# Side-chain replacements in a minibinder against a DUF433 domain-containing protein

Target sequence: MIIKTEQVKLVLYNTALTGYFLEKSGIGISRQAISQLRNKGEENFEKLPLETVMKVQKWIDEGNYKFSYDYENIIANLEDDIEDGNVSDKIYVLRDAFDERLGFAPILGYYVSLDDVAEGDTVQEMSVEIALREMKTFNEIF

Starting binder sequence: NPPLTPPEQLAVDLIILMEAKKVAEEAHPGYSKEQVIDKIIEAYDLIKDIPDEDESRRVAIDFVKQ

Backbone model:
Amino acid sequence: MIIKTEQVKLVLYNTALTGYFLEKSGIGISRQAISQLRNKGEENFEKLPLETVMKVQKWIDEGNYKFSYDYENIIANLEDDIEDGNVSDKIYVLRDAFDERLGFAPILGYYVSLDDVAEGDTVQEMSVEIALREMKTFNEIF
Amino acid sequence: NPPLTPPEQLAVDLIILMEAKKVAEEAHPGYSKEQVIDKIIEAYDLIKDIPDEDESRRVAIDFVKQ
Repeated sequence: MIIKTEQVKLVLYNTALTGYFLEKSGIGISRQAISQLRNKGEENFEKLPLETVMKVQKWIDEGNYKFSYDYENIIANLEDDIEDGNVSDKIYVLRDAFDERLGFAPILGYYVSLDDVAEGDTVQEMSVEIALREMKTFNEIF
Repeated sequence: NPPLTPPEQLAVDLIILMEAKKVAEEAHPGYSKEQVIDKIIEAYDLIKDIPDEDESRRVAIDFVKQ
């Protein structure tokens, strides 16, 4: 296993990847533990146990998160949330920074409840149908 | 009819660009994946400020055939 620390940081400190999503997707770190390490901040990354970092890298290597706007995992999890009755018709999306090459800000992730939104993050309320369409269409184009 | 919200407008434009990608691939079978994507990005720059869906589709399709 090769540990790519920048990828690990993107997963651990990207609050659009909720602790709920990470736990549900099998990262092997509880949502409570993810919340705690996020509350301590990214400046404490080097103090994390090696086992924690290895769990994240293994999860990435297994294809659970891609560092492009390949939405395969996000779409699958949103469709599961719909099927499980966790979502009706609206979600709260977090967008990445405006991408000057694309000319728009791609969807980075979602929350099913405002209660889960990380402090300081700005979210956009969207129809579930429109959010799924945007992500699926993006995947077909790029 | 009320104007589309920004997310609704983006969703419409992306559907148009998905159609345009198929046209670009048919019109330019020698294009690499990167060349097709560059064409699509240029097409979006042309249509992003056009409110009318039919005009946006026409502009994007005509552009990517070039």

Every structure and every gain, loss or tie described here is a computational estimate, not a measurement.

1. Binder D45, in helix 2, makes no lasting contact with the target. Would the D45->H variant be predicted to bind better or worse than its parent, the starting design?

Result: Far better, by prediction. H45 hydrogen-bonds to the backbone of target R101, and binder I41 gains contact with target L102. Histidine probably helps seat helix 2 against this target loop. This variant becomes the parent.

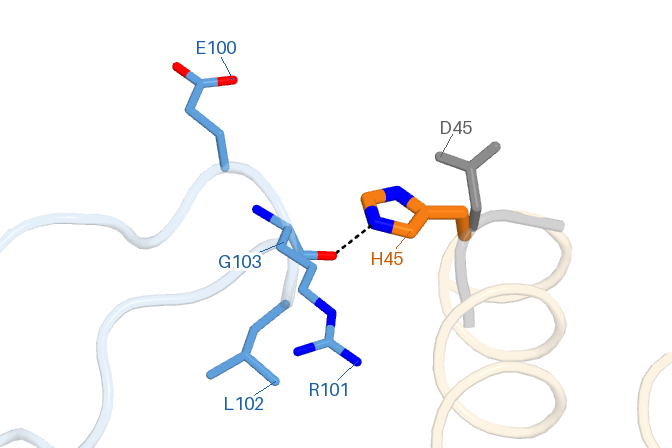
D45->H near target E100, R101, L102 and G103, with the old side chain gray, the new one orange and target residues blue. Each close-up shows one of several predicted models, with close polar atoms joined by dashes; the text goes by what most predictions agree on, which may be fewer bonds.

2. Binder M18, in helix 1, rests against target T137, E140 and I141. Does M18->R improve predicted recognition of the target?

Result: No; predicted recognition is about the same. R18 keeps those contacts and adds a salt bridge to target E140, whose benefit may be offset by the cost of drawing the charges out of water. The parent stays.

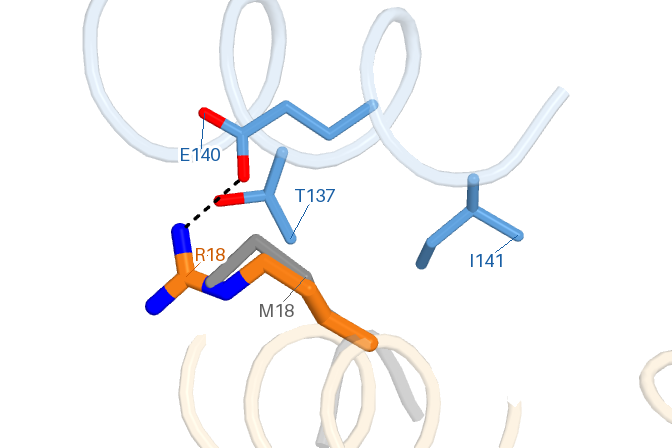
M18->R beside target T137, E140 and I141.

3. In binder helix 1, L10 and L14 both touch target F104 and E134. L14 also meets target T137 and I141, while binder L17 only grazes I141. Is the variant with L10->D, L14->V and L17->E a stronger or weaker predicted binder than the parent?

Result: Much weaker in the model, with no reliable placement on the target. Adding acid near target E134 and shortening the side chains against F104 could both hurt, but their effects cannot be separated here. The parent stays.

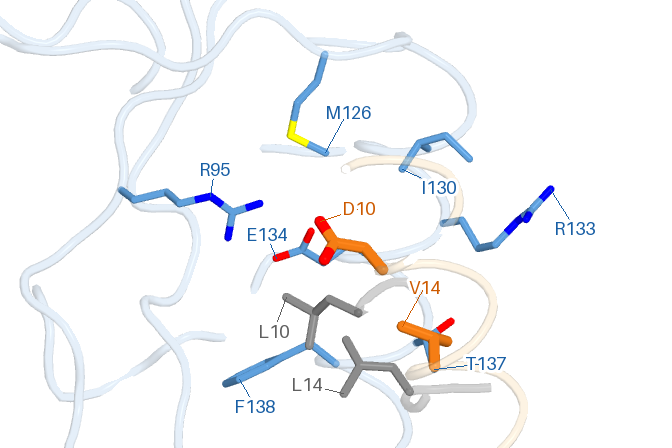
L14->V and L10->D laid onto the parent's pose, near target R95, I130, R133, E134 and T137.

4. Binder L17 grazes target I141, binder M18 lies against target T137, E140 and I141, and G30, in a binder loop, has no stable target contact. Would L17->M, M18->R and G30->E together be expected to compromise the binder's hold?

Result: Unlikely; the hold is predicted to tighten. M17 brushes target I141 and F142, R18 adds its salt bridge to target E140, and E30 finds no steady partner. Binder I37 also gains contact with target I141. Since M18->R alone is neutral, the gain presumably involves the other replacements or the combination. All three carry forward into the new parent.

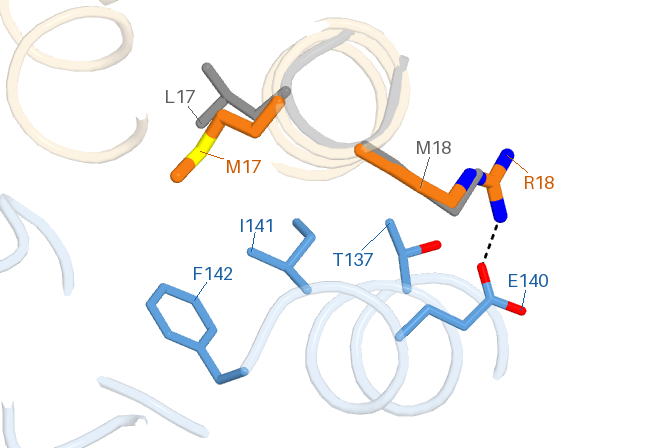
M18->R and L17->M near target T137, E140, I141 and F142, with the old binder laid onto the new pose.

5. Binder L10 touches target F104 and E134. In helix 2, binder E34 forms a salt bridge with target R38, and binder Y44 lies over target L102, G103 and F104. Would the variant with L10->V, E34->F and Y44->M be predicted to bind better or worse than the parent?

Result: Worse, by prediction, and the binder shifts. V10 keeps the leucine's partners and F34 meets target Y13, T15 and R38, but M44 disengages. Binder H45 loses its hydrogen bond, and I41 leaves target F142. New contacts from binder P2, L4 and M17 apparently fail to compensate, though no single replacement can be blamed. The parent stays.

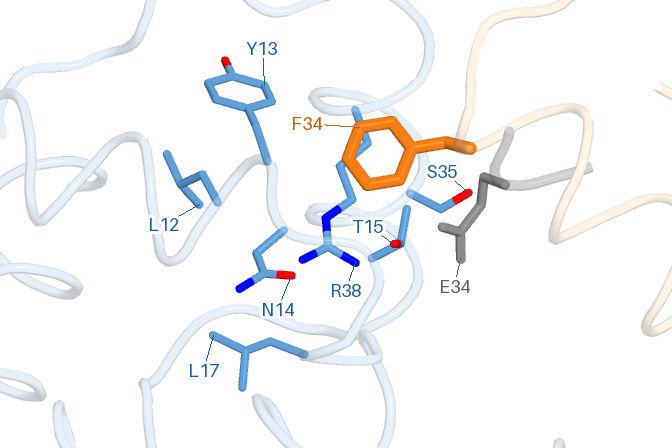
E34->F near target Y13, T15 and R38.

6. Binder M17 lightly touches target I141 and F142, and binder I37, in helix 2, sits against them. Binder Y44 covers target L102, G103 and F104. Do M17->L, I37->D and Y44->K improve predicted recognition?

Result: No, predicted recognition worsens greatly, and no dependable bound structure emerges. M17->L only restores the starting residue, so the charges placed against nonpolar target surfaces are the likelier cause, although neither is isolated. The parent stays.

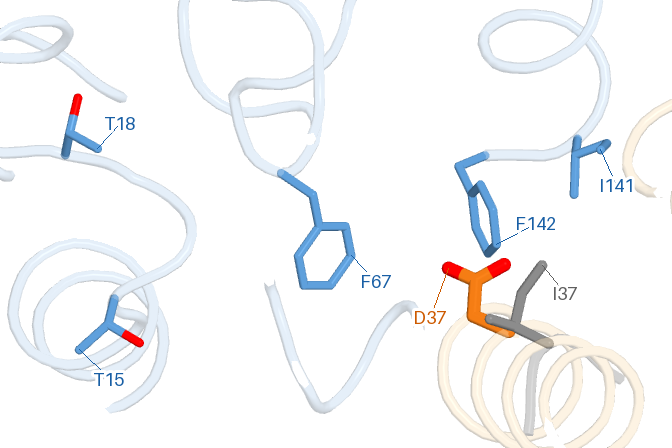
I37->D near target T15, T18, F67, I141 and F142.

7. Binder I41, in helix 2, nestles against target R101, L102 and F142. Binder E25 in helix 1 and D62 in helix 3 have no regular target partners. Is the variant with E25->K, I41->V and D62->E a stronger or weaker predicted binder than the parent?

Result: Weaker in the model. V41 retains target L102 and F142 but no longer reaches R101, while K25 and E62 remain unengaged. The shorter valine is a plausible cause, though the other replacements may contribute. The parent stays.

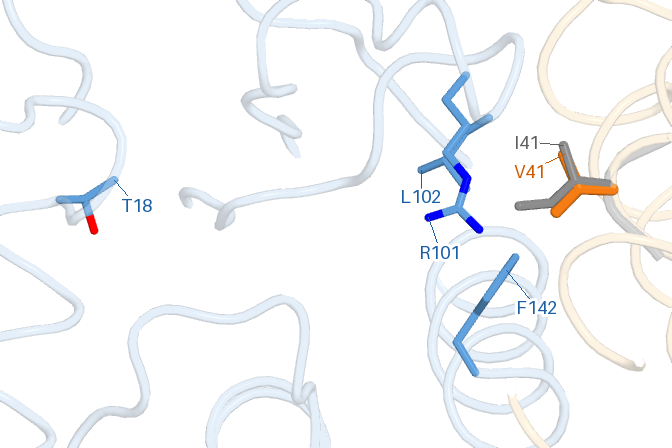
I41->V among target T18, R101, L102 and F142.

8. Binder L10 sits against target F104 and E134. Would L10->R be expected to compromise the binder's hold?

Result: Yes, the predicted hold weakens severely, and the binder's position becomes uncertain. Arginine might seem a partner for target E134, but the site probably needs compact nonpolar packing against the F104 ring. The parent stays.

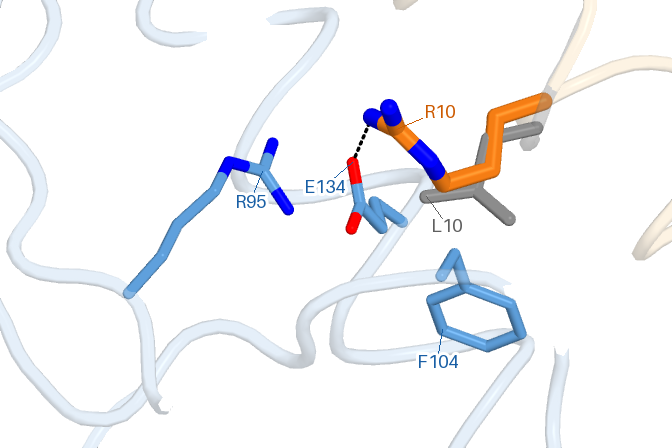
L10->R near target R95, F104 and E134.

9. Binder L14 contacts target F104, T137 and I141 among others. Binder I37 meets target I141 and F142, and binder I41 meets target R101, L102 and F142. Would the variant with L14->Y, I37->W and I41->L be predicted to bind better or worse than the parent?

Result: Far worse, by prediction, with no trustworthy pose from which to read contacts. The large rings may overcrowd the region around target I141, but the three replacements cannot be judged individually. The parent stays.

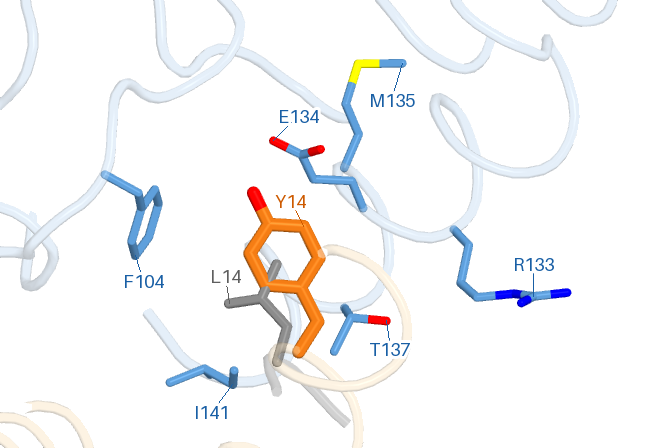
L14->Y laid onto the parent's pose, near target F104, E134, T137 and I141.

10. Binder E34 pairs its charge with target R38. Does E34->S improve predicted recognition?

Result: No; predicted recognition is essentially unaffected. S34 trades the salt bridge for a hydrogen bond to the backbone of target N64, and binder I37 and I41 pick up contact with target K66. Either the salt bridge matters little or the new contacts make up for it. The parent stays.

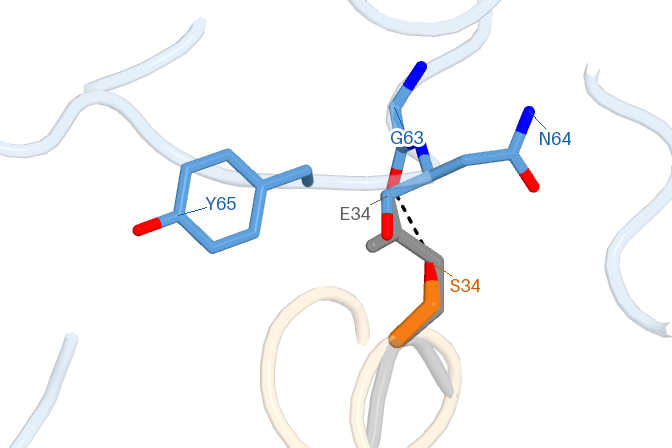
E34->S near target G63, N64 and Y65, with the old binder laid onto the new pose.

11. Binder I37 presses against target I141 and F142. Is the I37->K variant a stronger or weaker predicted binder than the parent?

Result: Much weaker in the model. K37 keeps target F142 but loses I141, even as binder M17 settles against F142. Lysine probably fits poorly because it lacks isoleucine's branching and brings a charge to a hydrophobic patch. The parent stays.

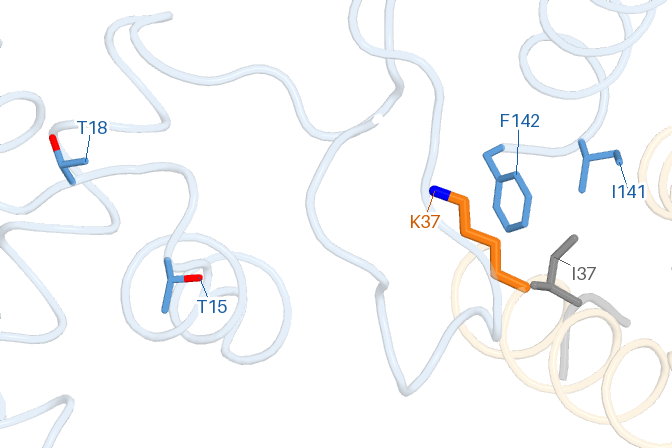
I37->K near target T15, T18, I141 and F142.

12. Binder L10 adjoins target F104 and E134. Would L10->F be expected to compromise the binder's hold?

Result: Yes, the predicted hold loosens. F10 keeps the same partners, but binder L14, I37 and Y44 lose contact with target F104, I141 and L102, respectively. The bulkier ring seems to disturb packing elsewhere, suggesting that shape matters here as well as hydrophobicity. The parent stays.

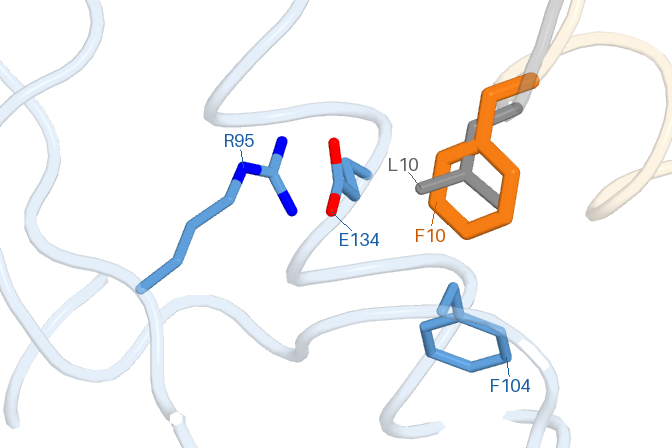
L10->F beside target R95, F104 and E134.

13. Binder K21, in helix 1, hydrogen-bonds to the backbone of target E140 and I141 and leans on I141. Would the K21->A variant be predicted to bind better or worse than the parent?

Result: Worse, by prediction. A21 has no sustained target contact. Lysine's amino group likely suits the free carbonyl oxygens at the end of the target helix, which alanine's side chain can neither reach nor bond to. The parent stays.

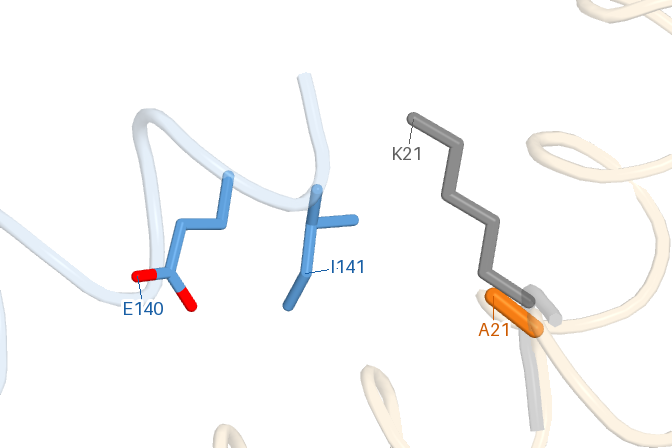
K21->A beside target E140 and I141.

14. Binder I41 fits against target R101, L102 and F142. Does I41->W improve predicted recognition?

Result: No, predicted recognition worsens sharply, and the model cannot place the binder reliably. Tryptophan is probably too large for the space between the target's R101 loop and its terminal F142. The parent stays.

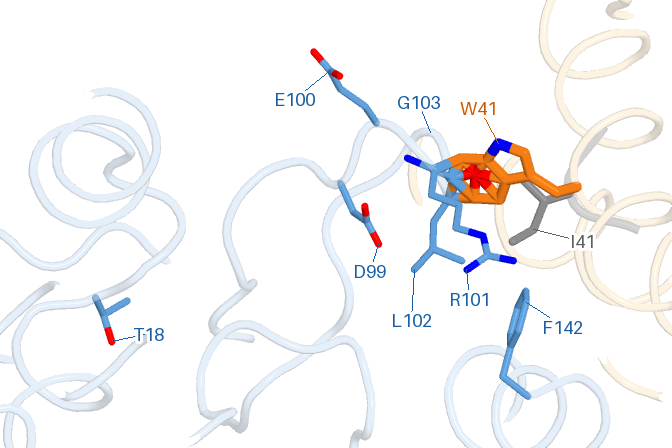
I41->W near target E100, R101, L102, G103 and F142.

15. Binder I37 touches both target I141 and F142. Is the I37->M variant a stronger or weaker predicted binder than the parent?

Result: Weaker in the model. Like lysine, methionine keeps target F142 and loses I141, but at a smaller cost. The comparison suggests that losing the branched shape hurts and that adding charge hurts further. The parent stays.

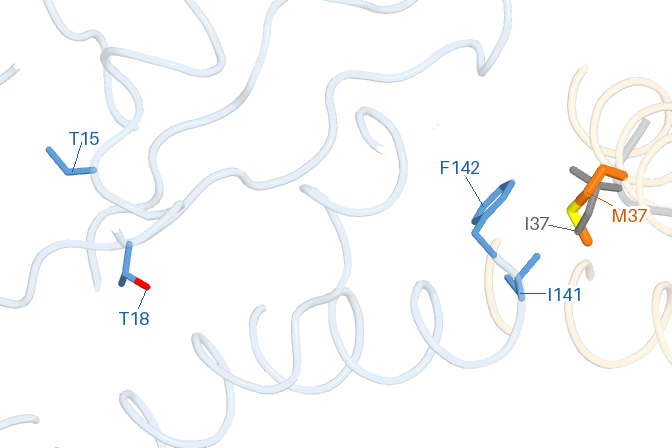
I37->M near target T15, T18, I141 and F142.

16. Binder Y44 lies along target L102, G103 and F104. Would Y44->R be expected to compromise the binder's hold?

Result: Yes, the predicted hold is far weaker. R44 hydrogen-bonds to the backbone of target G103 but gives up the packing. A flat ring probably suits the surface that glycine leaves open, consistent with the poorer variants carrying methionine or lysine here. The parent stays.

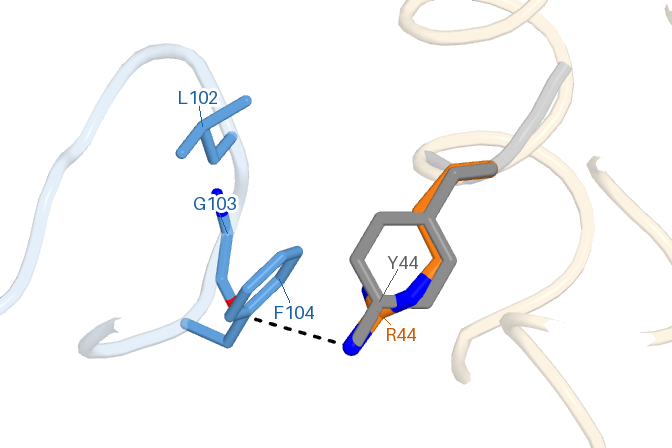
Y44->R beside target L102, G103 and F104.

17. Binder A11, in helix 1, only just reaches target I130 and R133. Would the A11->Y variant be predicted to bind better or worse than the parent?

Result: Worse, by prediction. Y11 rests on target R133 without engaging I130, while binder R18 loses target T137 and binder I37 loses target I141. The rigid ring may push the binder out of its close fit. The parent stays.

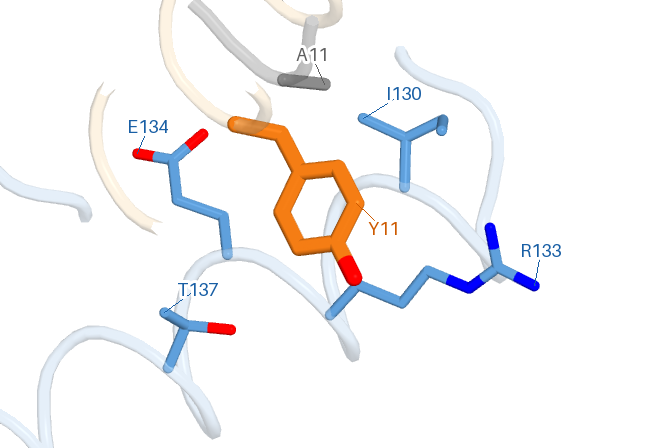
A11->Y near target I130, R133, E134 and T137.

18. Binder A11 makes only glancing contact with target I130 and R133. Does A11->L improve predicted recognition?

Result: Yes, predicted recognition improves. L11 fits against both target I130 and R133, although binder L10 loses contact with target E134. Leucine appears to fill space that alanine leaves empty, without the wider disruption seen with tyrosine. This replacement is kept.

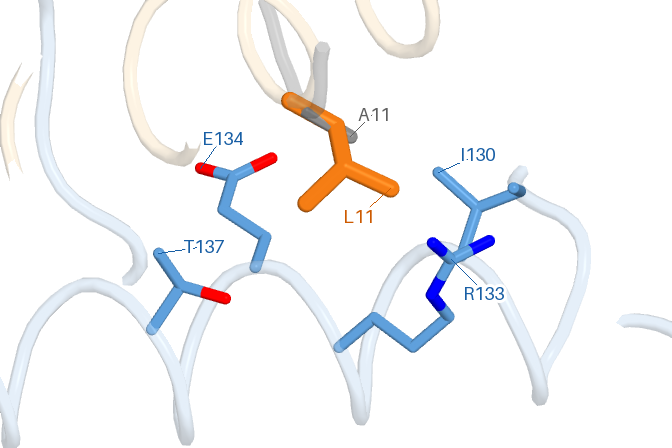
A11->L near target I130, R133, E134 and T137.

The best design overall is variant 18, which carries A11->L, L17->M, M18->R, G30->E and D45->H. Its interface is confidently modelled, and it is predicted to bind far better than the start.

Final binder sequence: NPPLTPPEQLLVDLIIMREAKKVAEEAHPEYSKEQVIDKIIEAYHLIKDIPDEDESRRVAIDFVKQ

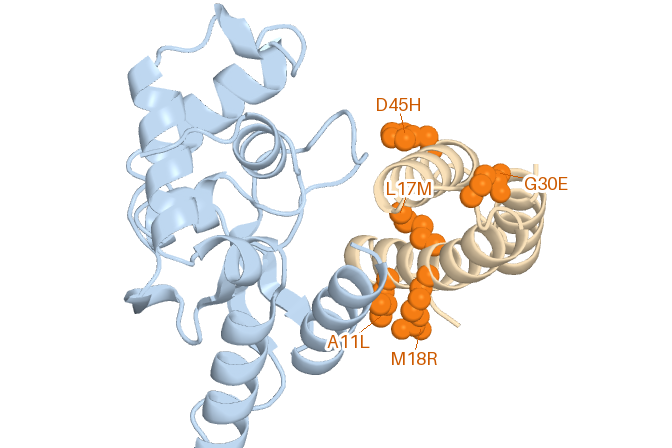
The final complex, with the target pale blue, the binder pale orange and side chains that differ from the start as orange spheres.

For this target, the predictions favor medium-sized nonpolar side chains on binder helix 1: L10 against target F104, L11 against target I130 and R133, and L14 across target F104, T137 and I141, though L14 is never varied alone. Binder position 21 benefits from a long hydrogen-bond donor such as lysine, which reaches the end of the target helix.

On binder helix 2, they favor isoleucine at 37 against target I141 and F142, and at 41 against target R101, L102 and F142. They also favor tyrosine at 44 over target G103 and F104, and histidine at 45 bonding to the backbone of target R101.

The predictions argue against charge at binder positions 10, 37 and 44, aromatic bulk at 10, 11 and 41, and unbranched side chains at 37. Adding a salt bridge at binder position 18 or trading one away at 34 changes little alone, so close nonpolar fit and hydrogen bonds to the target backbone appear to matter more.